# Designing a nanobody against a Chloroflexota peptidase A2 domain

Our target was a peptidase A2 domain-containing protein from a Chloroflexota bacterium.

Target sequence: MSSVEFGNGNRHELARLGPTIDAVVTPHHGNQTALRRFPALIDTGASETCIDAELAISLDLPAVDRQLISTPLGQDYILRYLARIELPDLNVGKVGSVPGVHLSEGGQYHRLLIGRDLLQDMVLAYDGPVGIGSLTIRL

Starting nanobody, numbered sequentially like the target: QVQLQESGGGLVQAGGSLRLSCAASGSLGDDTVLGWYRQAPGKQRELVAVIVEEYIIYADSVKGRFTISRDNAKNTVYLQMDSLRPEDTAVYYCNAITSNGFIQDYWGQGTQVTVSS

Modelled complex:
């Protein structure tokens, strides 16, 4: 059973930063060597895994759809990108269309949100008093 | 485990057409990333077309001439190649990528397409 721990025993930092694991993002065809790990937030509130739009652009990922969204601050366009997203410490991932969201533009540390599309095969443990947690694959 | 088998390659005159087929040995979900790639001698393998769900991507060099499609009932993906040019000469490979927790890449053996002037 594959598992990864997050947090470092600092409850204040875990509460501030959130449950964070490494992710690798590459073009969908998977012929490239994984080069860089990015911080990914485990986000039970997200129905699908999302990528930072600026990261997607910097990696030259193909845009496959355009969507207009309404927010409390007005209208904006998001794109969907074709990406290969892997969680190397768990040896799982997805390839497909993912929404590009404005994470870095909004000042966020994370470059991905790991949504319920990936979490549905996992057990999430979050020990807030201790400041640690884990994701465990349950296929 | 998925096995992919291409067919439909051959020799054709410039301006002609060919239809490539790729039959899968098992059922493929709509979220499977299906594609055609090609490799000419001395060149790197390059993307030709990809289909996933309702989304389709073509390489610029084939837009307007090639059409990718799938038939879920037959577990088959097609590449209709029209207005063929000598530079389309290559081995064409079918690719499927599945994501059932694990990402798994499947490739066919390839089918030769040769376009004579």
């Amino acid at each position: 059973m594959s598992s990864v721990e997050f947090g470092n025993g600092n409850r204040h930092e875990l509460a501030r930063l959130g449950p964070t694991i490494d992710a690798v993002v590459t073009p969908h065809h998977g012929n490239q060597t994984a080069l860089r790990r990015f911080p990914a937030l485990i986000d039970t509130g997200a129905s699908e895994t999302c990528i930072d739009a600026e990261l997607a652009i910097s990696l030259d990922l193909p845009a496959v759809d355009r969507q207009l969204i309404s927010t409390p601050l007005g209208q904006d366009y998001i794109l969907r990108y074709l990406a290969r997203i892997e969680l190397p410490d768990l040896n799982v991932g997805k390839v497909g269309s993912v929404p590009g969201v404005h994470l870095s533009e909004g000042g966020q540390y994370h470059r991905l949100l790991i949504g319920r599309d990936l979490l549905q095969d996992m057990v999430l443990a979050y020990d807030g008093p201790v400041g640690i947690g884990s994701l465990t694959i349950r296929l | 485990q998925v096995q992919l088998q291409e067919s439909g390659g051959g020799l054709v005159q410039a301006g002609g057409s060919l239809r490539l087929s790729c039959a899968a040995s098992g059922s493929l979900g709509d979220d499977t990333v299906l594609g055609w790639y090609r490799q000419a001698p001395g060149k790197q393998r390059e993307l030709v077309a990809v289909i996933v769900e309702e989304y389709i991507i073509y390489a610029d060099s084939v837009k307007g001439r090639f059409t990718i499609s799938r038939d879920n009932a037959k577990n088959t993906v097609y590449l209709q190649m029209d207005s063929l040019r000598p530079e389309d000469t290559a081995v064409y490979y079918c690719n499927a990528i599945t994501s059932n927790g694990f990402i798994q890449d499947y490739w066919g053996q390839g089918t030769q397409v040769t376009v004579s002037s």

However plausible they seem, all the structures and binding effects here were computed, not measured.

## CDR3 beside the target's Val92

We begin in CDR3, where Gly101 to Leu was predicted to be advantageous. Glycine had offered only a backbone hydrogen bond to the target's Gly93. Leucine kept that bond and reached target Val92, Asp121 and Ile137, probably helping by covering a largely hydrophobic patch. This candidate became the parent sequence.

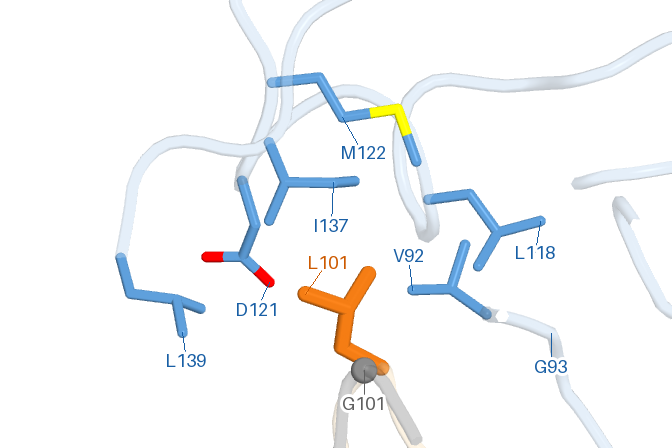
Gly101 to Leu near target Val92, Gly93, Asp121 and Ile137, with the old side chain gray, the new one orange and the target blue. These views use one predicted model apiece and draw its polar contacts as dashes; the discussion ignores those that don't recur across predictions.

## CDR2 and the edges of the interface

Tyr55 to Ser with Ile57 to Leu scored above the parent sequence, and both were kept. Tyrosine had rested against target Val64, Asp65 and Ser97; serine stayed on Val64 and hydrogen-bonded to Asp65. Leucine retained target Pro62 and Val64 but let go of Leu82. A small hydroxyl donor may suit that acidic edge, though neither substitution was tested alone.

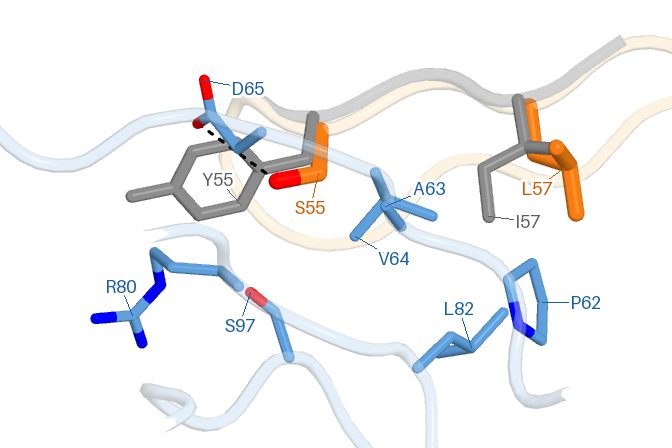
Tyr55 to Ser and Ile57 to Leu beside target Pro62, Val64, Asp65 and Leu82.

Next came Ser55 to Leu, Ile56 to Tyr, Leu57 to Phe and Asp105 to Trp, which ranked far lower. Leu55 could not hydrogen-bond to target Asp65, Phe57 lost target Val64, and Tyr56 hardly reached the surface. Trp105 traded a salt bridge with target Arg84 for packing against His28, His29 and Arg84. The cost may have been shared among several of these changes.

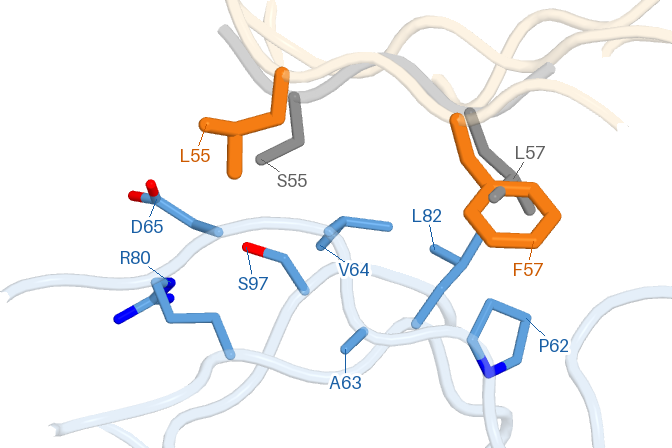
Ser55 to Leu and Leu57 to Phe near target Pro62, Val64 and Asp65.

Asp30 to Ser, Ile56 to Thr, Thr98 to Ile and Asp105 to Glu made a better predicted binder, and the new parent sequence. The contacts hardly explain why. Binder positions 30 and 98 stayed clear of the target, 56 still only grazed it, and Glu105 lost the salt bridge to target Arg84. The visible gain was binder Val33 meeting target Leu82.

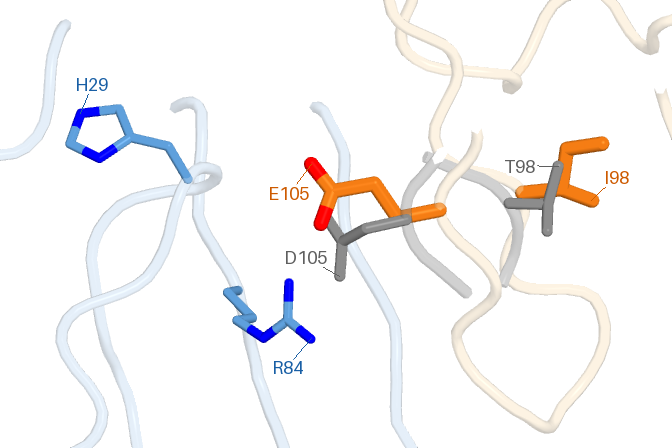
Asp105 to Glu and Thr98 to Ile, with target His29 and Arg84.

## The CDR3 tip

Phe102 to Pro was predicted to be damaging. The ring had lain against target Val92 and Leu139, whereas proline merely brushed Asn91. Next door, binder Leu101 lost its backbone bond to target Gly93, so proline's rigidity may have distorted the loop as well.

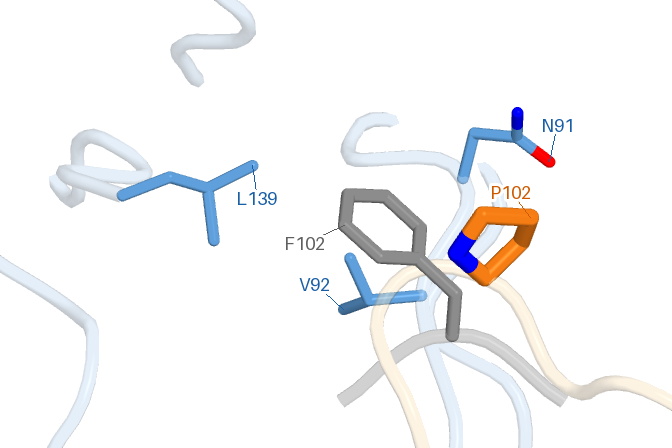
Phe102 to Pro near target Asn91, Val92 and Leu139.

## The face around the target's Val95

With Val50 to Trp and Val52 to Thr, the candidate scored far below the parent sequence. Both valines had made only glancing contact. Tryptophan now pressed against target His28, Leu82 and Val95, threonine had no lasting partner, and binder Val33 lost target Leu82. Perhaps the large ring crowded its neighbours, although threonine could also have contributed.

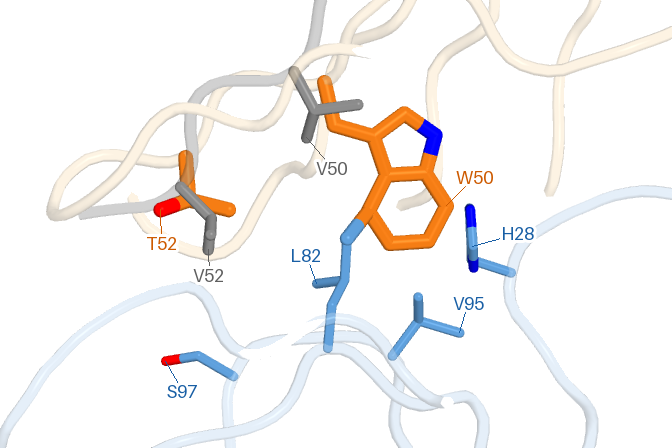
Val50 to Trp and Val52 to Thr facing target His28, Leu82, Val95 and Ser97.

Val33 to Tyr plus Ser99 to Tyr was a poorer predicted binder. Tyr33 hydrogen-bonded to target His28 but left Leu82. Tyr99 bonded to target Arg84 and Glu86, giving up serine's bond to the Val95 backbone. The whole nanobody shifted, breaking the bonds from its Tyr37 to target His28 and its Ser55 to target Asp65. The rings apparently fitted only by disturbing existing contacts.

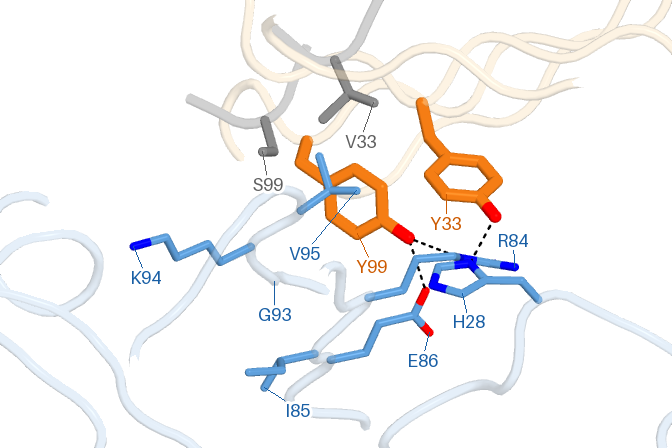
Ser99 to Tyr and Val33 to Tyr among target His28, Arg84, Glu86 and Val95.

## CDR2 and CDR3 on either flank

A candidate combining Glu54 to Lys, Ser55 to Tyr, Thr56 to Ile and Phe102 to Arg ranked lower. Tyr55 gained a hydrogen bond to target Arg80 but gave up serine's bonds to Asp65 and the Val64 backbone. Lys54 and Ile56 made little or no contact. Arg102 bonded to the target's Asn91 backbone, leaving Val92 and Leu139, plausibly a poor trade for hydrophobic cover.

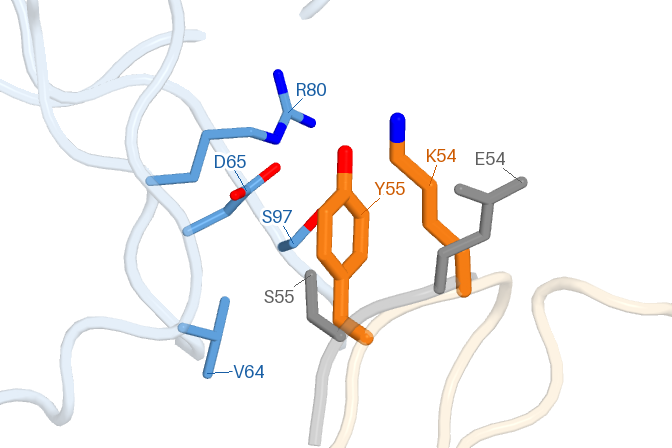
Ser55 to Tyr and Glu54 to Lys near target Val64, Asp65 and Arg80.

Leu57 to Gln was predicted to be tolerated, with essentially no change, so leucine stayed. Glutamine preserved the packing against target Pro62 and Val64 and added a hydrogen bond to the Ala63 backbone. Binder Glu53 also came close to target Asp65, and that repulsion may have offset any gain.

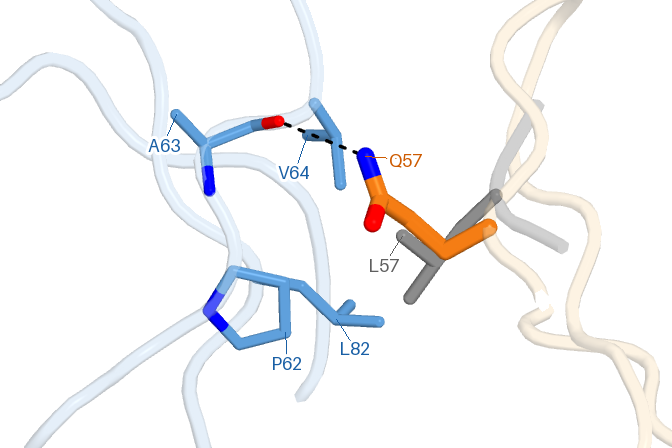
Leu57 to Gln beside target Pro62, Ala63 and Val64.

Back in CDR3, Ile103 to Tyr was predicted to be severely damaging. Isoleucine had nestled among target Arg84, Glu86, Gly93 and Val95. Tyrosine hydrogen-bonded to Arg84 and Glu86 but no longer packed against Glu86 or Gly93. Binder Ser99 and Leu101 also lost touch with target Lys94 and Asp121, respectively. Despite the charges nearby, a compact fit seemed to matter more than polar bonds.

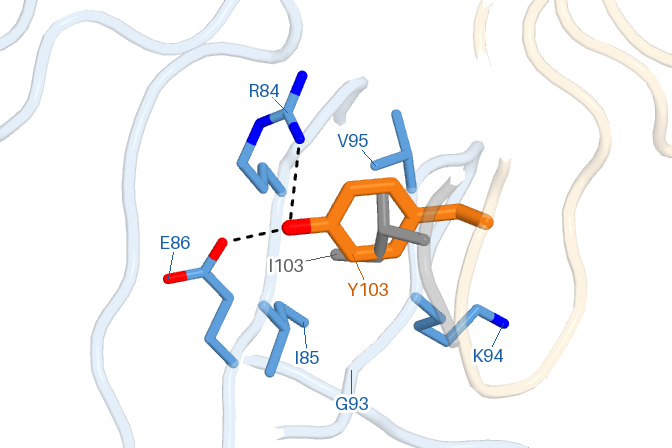
Ile103 to Tyr among target Arg84, Glu86, Gly93 and Val95.

Ser55 to Tyr with Phe102 to Arg, without further substitutions, scored below the parent sequence. Tyrosine lay across target Val64, Asp65 and Ser97 without serine's hydrogen bonds. Arginine abandoned target Val92 and Leu139 and scarcely reached Asn91. Either loss could have been responsible.

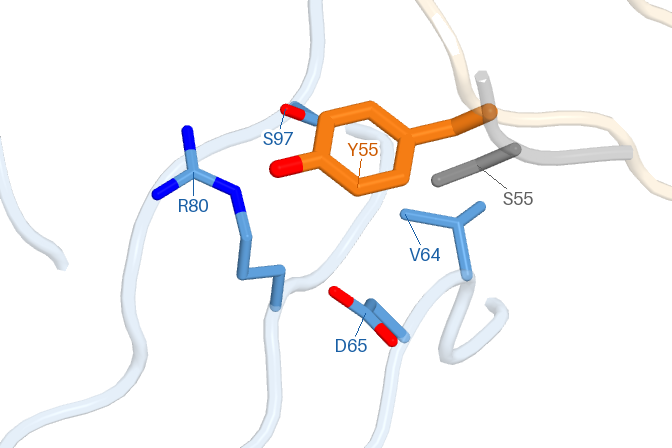
Ser55 to Tyr near target Val64, Asp65 and Ser97.

Ser30 to Asp, Ser55 to Tyr, Thr56 to Ile and Leu57 to Ile, all reversions, gave a poorer predicted binder. Asp30 and Ile56 sat clear of the target. Ile57 regained target Leu82 and binder Glu105 formed a salt bridge with target Arg84, but Tyr55 again lacked serine's bonds. With Phe102 intact here, this strengthened the case for Ser55 without isolating it.

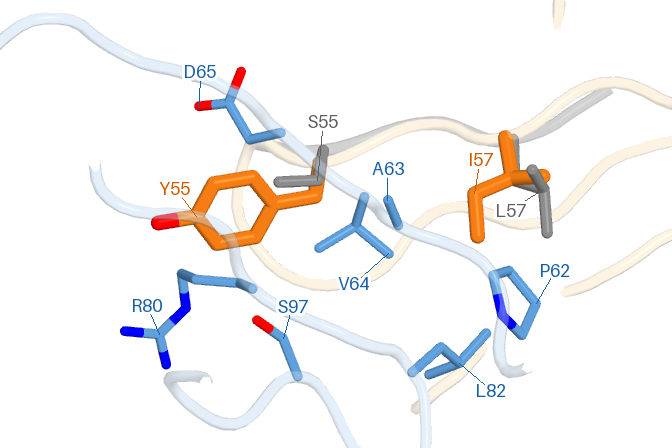
Ser55 to Tyr and Leu57 to Ile near target Pro62, Val64, Asp65 and Leu82.

## CDR3 along the target's strand from Asn91 to Val95

Leu57 to Phe, Ser99 to Trp, Asn100 to Asp and Phe102 to Leu together ranked far lower. Phe57 kept leucine's partners, and position 100 remained out of contact. Trp99 reached target Asp117 and Leu118 and bonded to the Gly93 backbone instead of Val95. Leu102 lost target Leu139 and only skimmed Val92, so the CDR3 changes were the likelier cause.

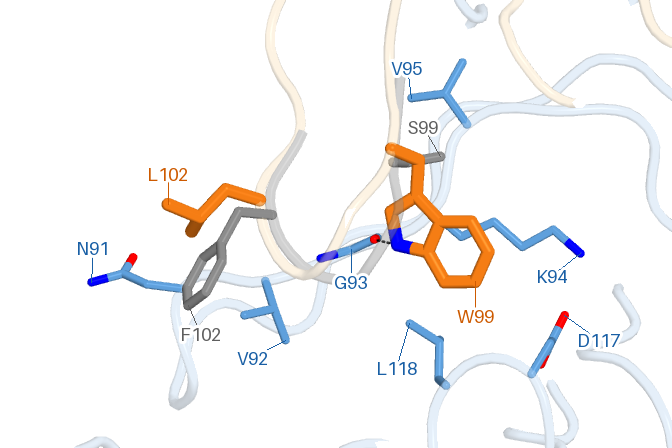
Ser99 to Trp and Phe102 to Leu near target Val92, Gly93, Val95 and Leu118.

The combination of Val52 to Thr, Glu53 to Trp, Ser99 to Phe and Leu101 to Phe scored far below the parent sequence. No reliable binding arrangement emerged, so new contacts could not be read. Phe99 lacked the hydroxyl of serine, which had bonded to target Val95, and the added rings may have been too bulky, but that is conjecture.

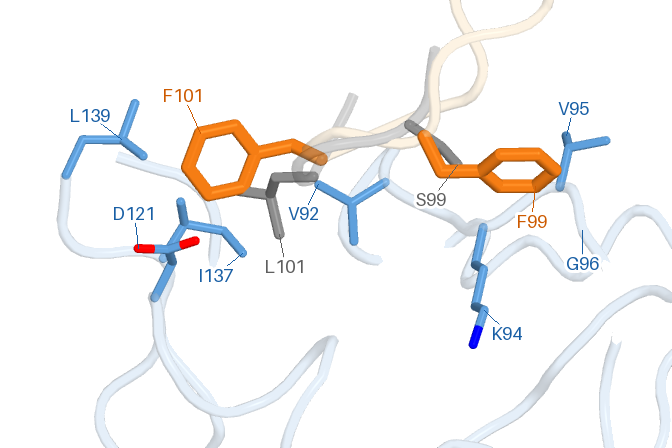
Leu101 to Phe and Ser99 to Phe, laid onto the parent sequence's pose, near target Val92, Lys94, Val95 and Ile137.

Phe102 to Tyr ranked level with the parent sequence and was not adopted. The ring stayed against target Val92 while losing Leu139, suggesting that aromatic contact with Val92 was the more important of the two.

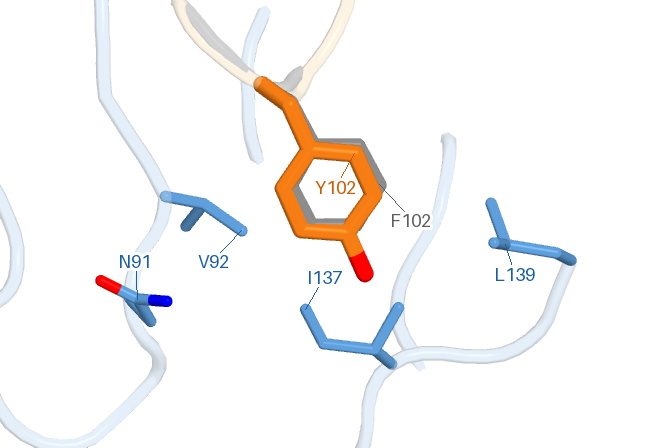
Phe102 to Tyr near target Val92 and Leu139.

## The interface as a whole

The best design carried Asp30 to Ser, Tyr55 to Ser, Ile56 to Thr, Ile57 to Leu, Thr98 to Ile, Gly101 to Leu and Asp105 to Glu. It ranked far higher than the starting nanobody, with a confidently predicted interface.

Final sequence: QVQLQESGGGLVQAGGSLRLSCAASGSLGSDTVLGWYRQAPGKQRELVAVIVEESTLYADSVKGRFTISRDNAKNTVYLQMDSLRPEDTAVYYCNAIISNLFIQEYWGQGTQVTVSS

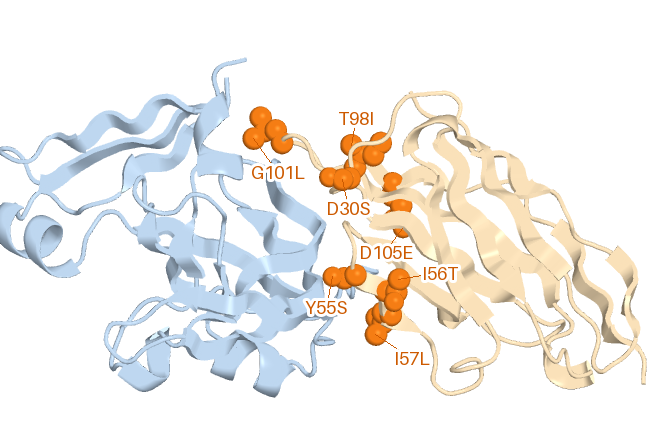
The final complex, with the target pale blue, the binder pale orange and the side chains that differ from the start as orange spheres.

So what did this target want? The predictions favored a CDR3 hydrogen-bonded to the backbone of target Gly93 and Val95, with hydrophobic side chains alongside. The clearest cases were binder Leu101 against target Val92 and Ile137, Phe or Tyr at 102 over Val92, and compact Ile103 between Arg84 and Val95. Binder Val33 and Ile97 also covered target Val95, while Tyr37 bonded to target His28.

On less direct evidence, the predictions favored small, hydrogen-bonding serines at binder positions 99 and 55, facing target Val95 and Asp65, respectively. Position 57 accepted Leu or Gln against target Pro62 and Val64, and the salt bridge from position 105 appeared dispensable.

They disfavored Pro102, Tyr103, and combinations containing Arg102 or large rings at binder positions 33, 50 or 99. Extra contacts repeatedly failed to improve predicted binding when they came at the expense of the existing fit.